# Nanobody swaps against a bacterial response regulatory domain-containing protein

Target, a bacterial response regulatory domain-containing protein: MDVLVAENDVSALSHIAELIQRLGHNVEKAGTAQVTLDIARENAFDLLFLDMSLPDMKAQELIEKLKELLPDIRIVTMTAVSTDELEKEIRTLGIVYYMSKPVSENILKDILDHISTIKKNGKVYLTSDHP

Starting nanobody (numbered sequentially, as is the target): QVQLVETGGGLVQTGGSLRLSCKASGRNVNIYSLGWFRQAPGKERDFVAKISSDGSDTTYADSVKGRFTISRDNASNMVYLLMNNLKPEDTAVYYCAATLLYGDDLRDPRYYAYWGQGTQVTVSS

In silico complex, binder last:
């Protein structure tokens, strides 16, 4: 898959990107919301991993702008702080998964495998006889 | 990879009850939301019910609300569908399915990565 990672912490960004690449996906890195948008204007992606704490834009605003640019993009959020209020808010944004930081390698793999599988199933599901 | 196996289907009279079971196995199965879908002959696969990974959030199709109850036991990796007051229109193959994903779009079968083989439920007049 073609994956975008948006994370302000350079060490965390590099670590997550290396894991995704090792799992056999193409990965692009963005350190800010503006860089994320600039990349998304020029490239297509299947999946975004988005840090909720980017310094230059609220995550909700970035998600809205990204869905305008890439209507089919799937978005996974990453946050250090998890609350019921935050979970309710992200449900209204149309994101597909919510991860706690630090990012678990096993959870990351499970998400990547899941999204790859539903993308593959989507090709078969285009017939009325599926699954 | 998650594997799902449905059991508990069968023939039942109108007004009767049946409980379907779905055994989930594989890596980290307890972090998945699980759902039931059904497919009647000549029809598309329709949403029935879903339950969140921790069991706290349940959703039902309007046609089954008040009659069907979804539940799960994460200790045994089981999901259940208790079907009461069954009607002939409930006749279908019932499928268990698994997703990591969130949202209202979980009524859409395209969001589920893993599927069971199905169990037949037949409701006679």
């Amino acid at each position: 898959m073609d994956v975008l990672v948006a994370e302000n912490d350079v060490s965390a960004l590099s670590h997550i990107a290396e894991l995704i690449q090792r799992l056999g996906h193409n990965v692009e890195k963005a350190g800010t919301a503006q860089v994320t948008l600039d990349i998304a204007r020029e490239n297509a992606f299947d999946l975004l991993f988005l840090d909720m704490s980017l310094p230059d834009m609220k995550a909700q605003e970035l998600i809205e702008k990204l869905k305008e640019l890439l209507p089919d993009i799937r978005i996974v959020t990453m946050t250090a702080v998890s609350t019921d209020e935050l979970e309710k808010e992200i449900r209204t944004l149309g994101i597909v998964y919510y991860m706690s930081k630090p990012v678990s390698e096993n959870i990351l793999k499970d998400i990547l495998d899941h999204i790859s599988t539903i993308k593959k199933n989507g090709k078969v599901y285009l017939t009325s006889d599926h699954p | 990879q998650v594997q799902l196996v449905e059991t508990g289907g069968g023939l039942v009279q109108t007004g009767g009850s049946l409980r379907l079971s779905c055994k989930a196995s594989g890596r980290n199965v307890n972090i998945y939301s699980l759902g039931w879908f059904r497919q009647a002959p000549g029809k598309e696969r329709d949403f029935v019910a879903k339950i969140s990974s921790d069991g706290s959030d349940t959703t039902y199709a309007d046609s089954v609300k008040g009659r069907f109850t979804i539940s799960r036991d994460n200790a045994s990796n089981m999901v259940y569908l208790l079907m009461n007051n069954l009607k002939p229109e409930d006749t279908a193959v019932y499928y268990c399915a698994a997703t990591l994903l969130y949202g209202d779009d979980l009524r859409d079968p395209r969001y589920y990565a893993y599927w069971g083989q199905g169990t037949q439920v037949t409701v006679s007049s």

All complex structures here were predicted, and the effects on binding were computed from them rather than measured.

## CDR3 and the target's strands

Round 1 changed the nanobody's Leu101 to Tyr. This CDR3 leucine had packed against target Val96, His114 and Ile115. The swap was computed to be favorable, and the variant became the parent sequence, the design on which later rounds built.

Tyr101 still lay against target Val96 and His114, traded Ile115 for Ile118, and added a hydrogen bond to target Arg74. Tyrosine probably suited the site because its ring preserved the packing while its hydroxyl could reach a polar partner. The rest of the loop also adjusted. Nanobody Tyr102 stopped packing on target Val96 and Tyr97, and instead packed and hydrogen-bonded with target Glu87. Nanobody Asp104 gained a salt bridge to target Arg91, while Thr99 lost its hydrogen bond to target His114.

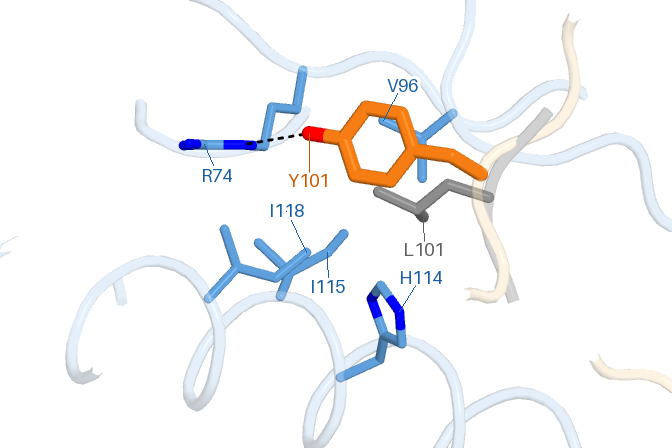
Leu101 to Tyr beside target Arg74, Val96, His114, Ile115 and Ile118, with the old side chain in gray, the new one in orange and target residues in blue. The close-ups each come from a single predicted structure, whose polar contacts are dashed; only those that persist from model to model count as bonds in the text.

## CDR1 and the helix around target Asp110

In round 2, the swap was Asn28 to Phe, at a CDR1 residue that had hydrogen-bonded to target Asp110. It was computed to be strongly unfavorable and was not kept. The variant had no reliably predicted binding position, so its contacts could not be read. Phenylalanine cannot replace the amide's hydrogen bond, and a large nonpolar ring was probably a poor neighbor for the carboxylate.

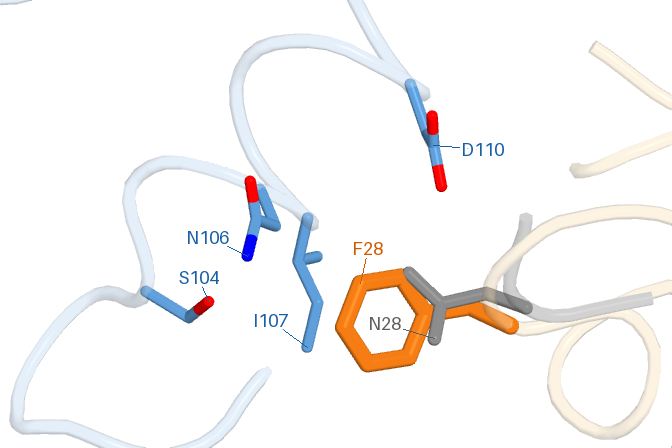
Asn28 to Phe, shown with target Ser104, Asn106, Ile107 and Asp110.

Round 3 tested Tyr32 to Val in CDR1, where the tyrosine had only grazed target Asp110 and His114. The computed effect was sharply unfavorable, with no dependable model of the complex, and Tyr32 stayed. Such light contacts do not explain so large a loss. The ring may have helped to support the binding loops.

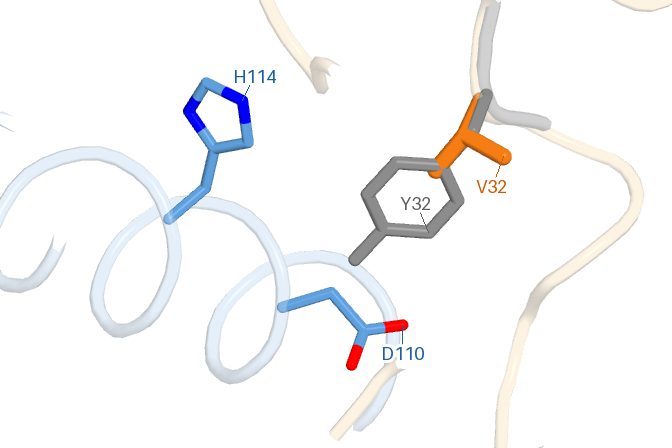
Tyr32 to Val, overlaid on the parent's pose near target Asp110 and His114.

## CDR1 and CDR3 around target His114

Round 4 combined Tyr32 to Asn with Thr99 to Gln. Tyr32 had brushed target Asp110 and His114, and Thr99, in CDR3, had been in faint contact with that histidine. Together the swaps were computed to be highly unfavorable, and both were dropped. The nanobody could not be placed with confidence. Removing the ring at position 32 may have been enough, as in round 3, so the effect of Gln99 remained unknown.

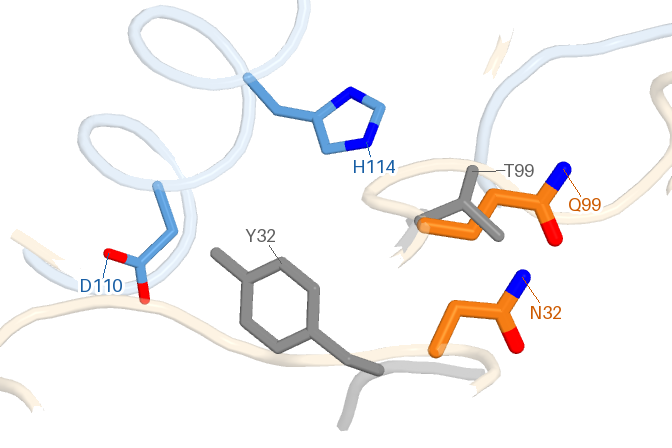
Tyr32 to Asn and Thr99 to Gln, overlaid on the parent's pose beside target Asp110 and His114.

Round 5 made two CDR3 swaps, Thr99 to Glu and Tyr101 to Asn. Thr99 had sat at the edge of target His114, while Tyr101 had bonded to target Arg74 and packed on Val96, His114 and Ile118. The pair was computed to be unfavorable by a wide margin, leaving the parent sequence unchanged. No trustworthy pose emerged. Asparagine was probably too short and polar to fill the tyrosine's site, although a new charge at position 99 could also have been responsible.

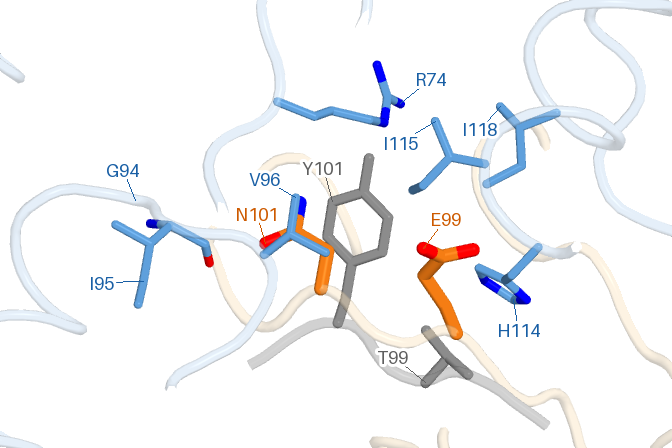
Thr99 to Glu and Tyr101 to Asn, with target residues including Arg74, Val96, His114 and Ile118.

Leu100 to Pro and Tyr102 to Gly followed in round 6, both in CDR3. Leu100 had packed against target Tyr97, Asp110, Ile111 and His114, with its backbone hydrogen-bonded to His114. Tyr102 had packed and hydrogen-bonded with target Glu87 and Arg91, and had paired backbone to backbone with target Val96.

This variant was computed to be very unfavorable and was set aside, its binding geometry unresolved. Proline restricts the backbone and lacks an amide hydrogen, whereas glycine removes the side chain and adds flexibility. Either could have disturbed a stretch that bound partly through its main chain.

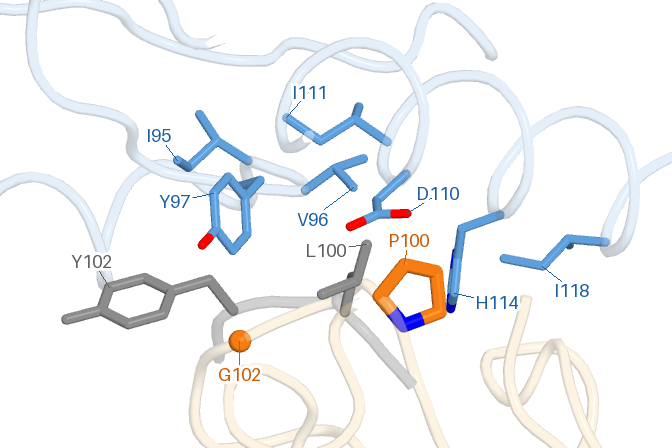
Leu100 to Pro and Tyr102 to Gly, overlaid on the parent's pose near target Val96, Tyr97, Asp110, Ile111 and His114.

## Charged contacts and the middle of CDR3

Round 7 paired Arg27 to Tyr in CDR1 with Asp104 to Glu in CDR3. Arg27 had formed salt bridges with target Asp110 and Asp113 and packed on Asn106 and Lys109, despite sharing the lysine's positive charge. Asp104 had made a salt bridge with target Arg91.

The combination was computed to be strongly unfavorable, gave no convincing complex, and was discarded. Because glutamate retained the charge at position 104, the loss of arginine's salt bridges seemed the likelier cause, but the swaps were not tested separately.

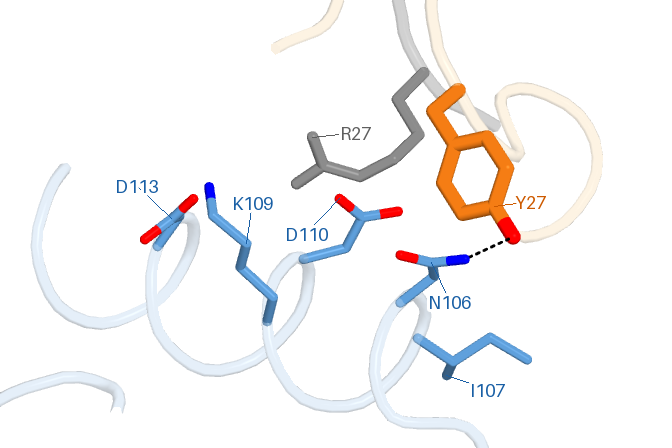
Arg27 to Tyr, shown with target Asn106, Lys109, Asp110 and Asp113.

Round 8 introduced Leu100 to Ile and Tyr101 to Trp. The leucine had lain against target Tyr97, Asp110, Ile111 and His114, and the tyrosine had bonded to target Arg74 while contacting Val96, His114 and Ile118. The computed result was heavily unfavorable, so neither swap was retained. The nanobody's placement was uncertain. Tryptophan is bulkier than tyrosine and lacks the hydroxyl suited to Arg74, which may have mattered, though the altered branching at position 100 could not be ruled out.

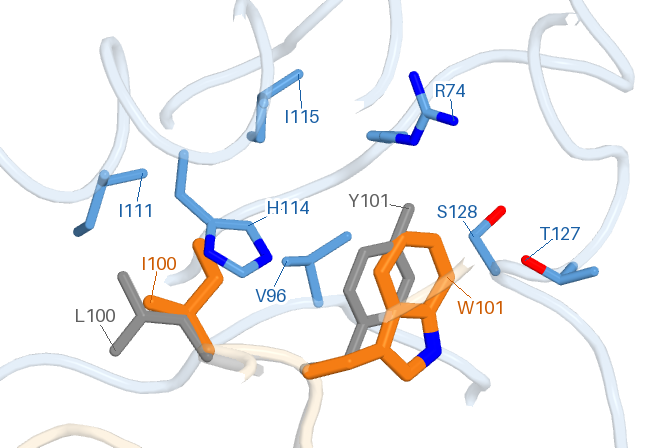
Leu100 to Ile and Tyr101 to Trp, with target residues including Arg74, Val96, Ile111, His114 and Ile115.

## The end of CDR3 and the target helix

Round 9 changed the nanobody's Ala113 to Ile. The alanine had packed against target His114 and Thr117, with a backbone hydrogen bond to target Asn121. This swap was computed to be severely unfavorable, and alanine was kept. No pose could be assigned with confidence. The methyl group probably fitted close against the helix, leaving too little room for a larger, branched side chain.

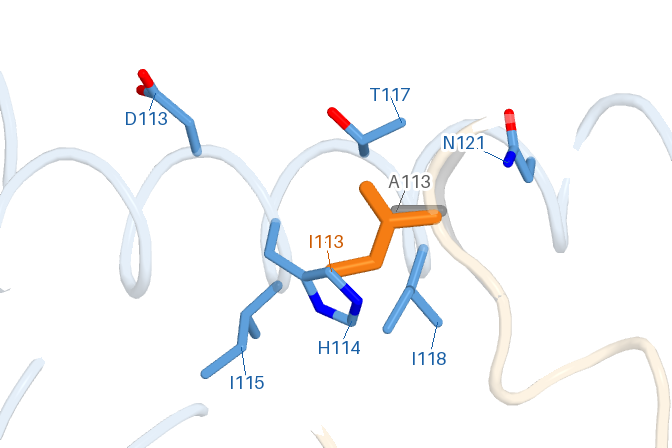
Ala113 to Ile, overlaid on the parent's pose beside target His114, Thr117, Ile118 and Asn121.

Round 10 made the CDR3 swaps Pro109 to Val and Tyr114 to Gly. Pro109 had no persistent contact with the target, whereas the nanobody's Tyr114 had rested on target His114 and Thr117. The two were computed to be deeply unfavorable and were not carried forward. Without a credible pose, the cause was open: glycine removed the ring's packing, and losing the proline may have loosened the loop.

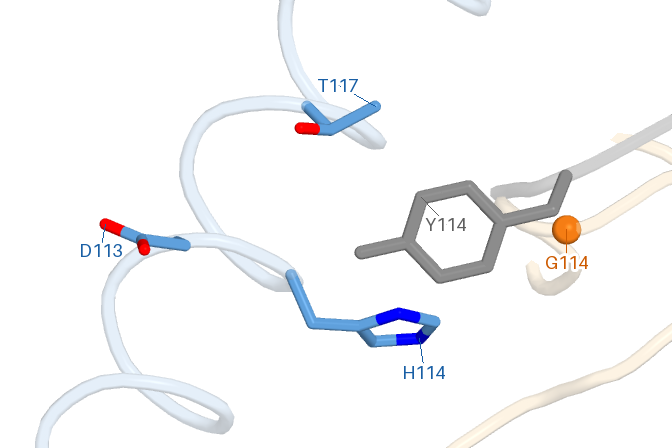
Tyr114 to Gly near target Asp113, His114 and Thr117.

## Peripheral contacts of CDR3 and CDR1

Tyr102 to Asp and Tyr112 to Leu made up round 11. Tyr102 had engaged target Glu87 and Arg91 as well as the Val96 backbone, while Tyr112, also in CDR3, had just skimmed target Ile118 and Asn121. The variant was computed to be far less favorable than the parent sequence, which stood. Its complex was poorly defined. Aspartate removed a ring and may have put a negative charge near target Glu87, but Leu112 could also have contributed.

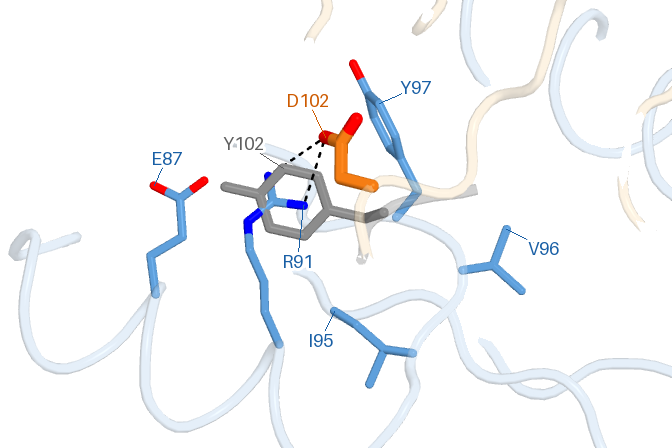
Tyr102 to Asp, shown with target Glu87, Arg91, Ile95, Val96 and Tyr97.

Round 12 returned to two positions with Arg27 to Asn and Tyr112 to Asn. Arg27 had bridged to target Asp110 and Asp113, and Tyr112 had made only glancing contact with target Ile118 and Asn121. These swaps were computed to be strongly unfavorable and were dropped, again without a reliable pose. A short, neutral asparagine cannot reproduce arginine's salt bridges. This agreed with round 7, but the loss of Tyr112, shared with round 11, was an equally possible cause.

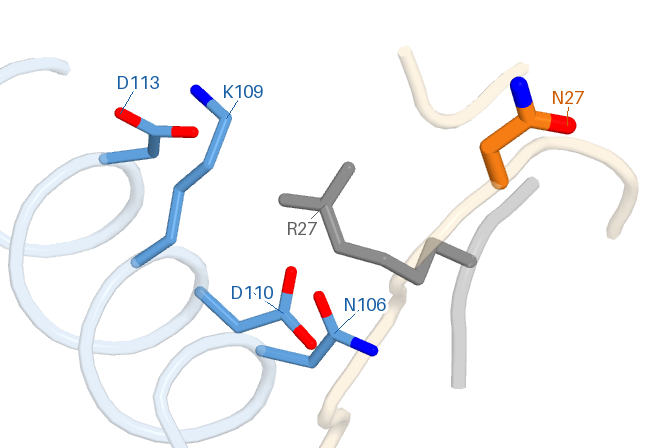
Arg27 to Asn, overlaid on the parent's pose near target Asn106, Lys109, Asp110 and Asp113.

## CDR3 beside target Val96 and His114

Round 13 tested Gly103 to Phe, at a CDR3 position that had made no lasting contact with the target. The swap was computed to be favorable, and Phe103 joined Tyr101 in the new parent sequence. The ring packed on target Val96, and nanobody Thr99 regained its hydrogen bond to target His114. Phenylalanine probably helped by covering nonpolar surface that glycine could not reach, and it may also have steadied the loop.

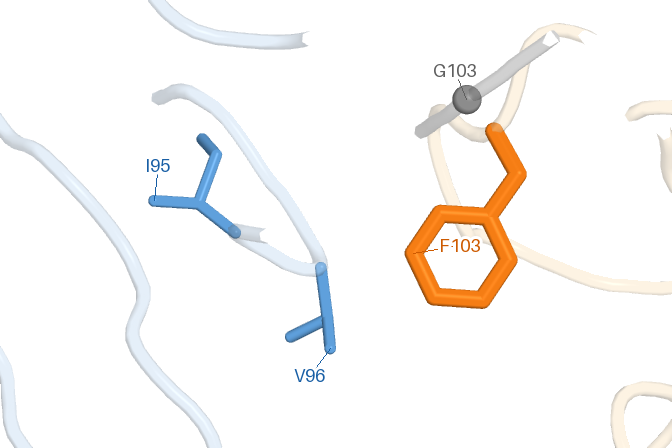
Gly103 to Phe beside target Ile95 and Val96.

In round 14, the swap was Tyr114 to Lys, at the nanobody residue that had packed on target His114 and Thr117. On its own, it was computed to be very unfavorable, and the tyrosine was retained. Lys114 held no consistent contact with the target, and a new backbone hydrogen bond from nanobody Tyr111 to target His114 did not compensate. As with glycine in round 10, the loss of a flat ring may have cost packing or support for the loop.

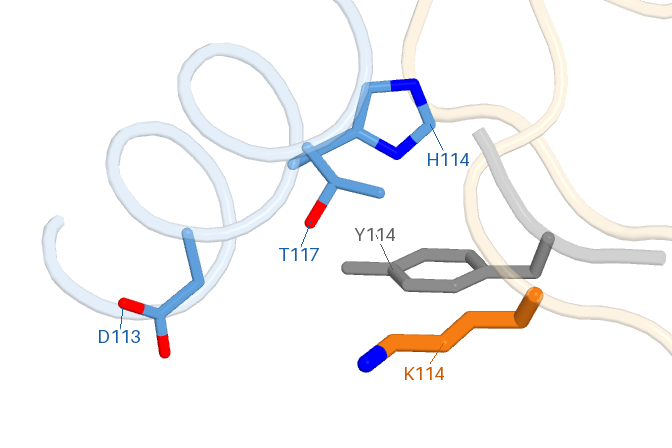
Tyr114 to Lys, shown with target Asp113, His114 and Thr117.

Round 15 combined Leu100 to Val with Asp104 to Tyr. Leu100 had packed on target Tyr97, Asp110, Ile111 and His114 and bonded to His114 through its backbone, and Asp104 had formed the salt bridge to target Arg91. The pair was computed to be favorable, and both entered the parent sequence.

Val100 kept only the packing on target His114, while Tyr104 gave up the salt bridge and lay against target Ile95 and Val96. Elsewhere, the backbone of nanobody Gln1 bonded to target Asp110, Asn28 bonded to the backbone of target Asn106, and Ile31 packed on target Ile107. Nanobody Tyr101 lost its packing on target Ile118, and Tyr114 its packing on target Thr117. The added ring may have covered more nonpolar surface, and the smaller valine may have let CDR1 settle closer, but neither swap could be credited alone.

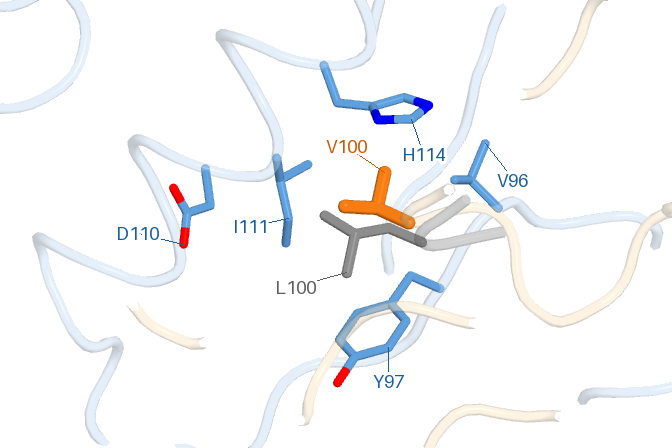
Leu100 to Val near target Val96, Tyr97, Asp110, Ile111 and His114.

## The whole interface

The best design carried Leu100 to Val, Leu101 to Tyr, Gly103 to Phe and Asp104 to Tyr. It was computed to be far more favorable than the starting nanobody, although confidence in its predicted interface was only moderate.

Final nanobody: QVQLVETGGGLVQTGGSLRLSCKASGRNVNIYSLGWFRQAPGKERDFVAKISSDGSDTTYADSVKGRFTISRDNASNMVYLLMNNLKPEDTAVYYCAATVYYFYDLRDPRYYAYWGQGTQVTVSS

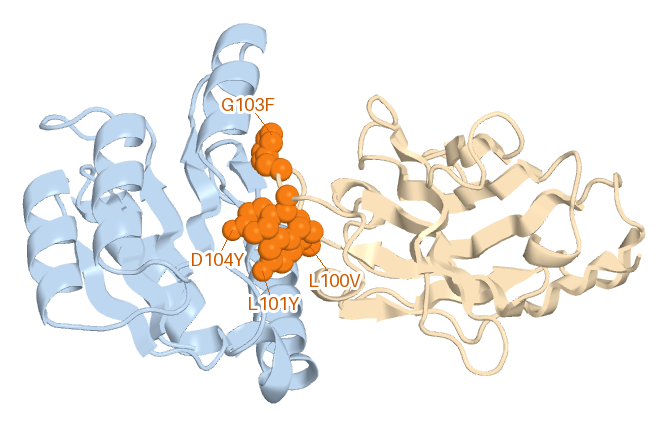
The whole final complex, with the target in pale blue, the nanobody in pale orange and side chains that differ from the start as orange spheres.

The predictions favored aromatic CDR3 residues around target Val96. Nanobody Tyr101 combined packing with a hydrogen bond to target Arg74, Tyr102 paired with the Val96 backbone, and Tyr104 covered Ile95 and Val96. In the final model, Phe103 lay against target Glu87, Ile90, Arg91, Ile95, Tyr97 and Tyr98. Around target His114, the preferred residues were compact: a hydrogen-bonding Thr99, an aliphatic Val100 and a small Ala113. The acidic patch at target Asp110 and Asp113 was matched by positively charged Arg27 and polar Asn28 in CDR1.

The predictions argued against a nonpolar ring at nanobody position 28, added bulk at 113, and replacing the tyrosines at 32 and 114, even though their direct contacts were modest. Evidence from paired swaps also suggested, less firmly, avoiding proline at 100, the loss of Arg27, and replacement of the tyrosines at 101, 102 and 112.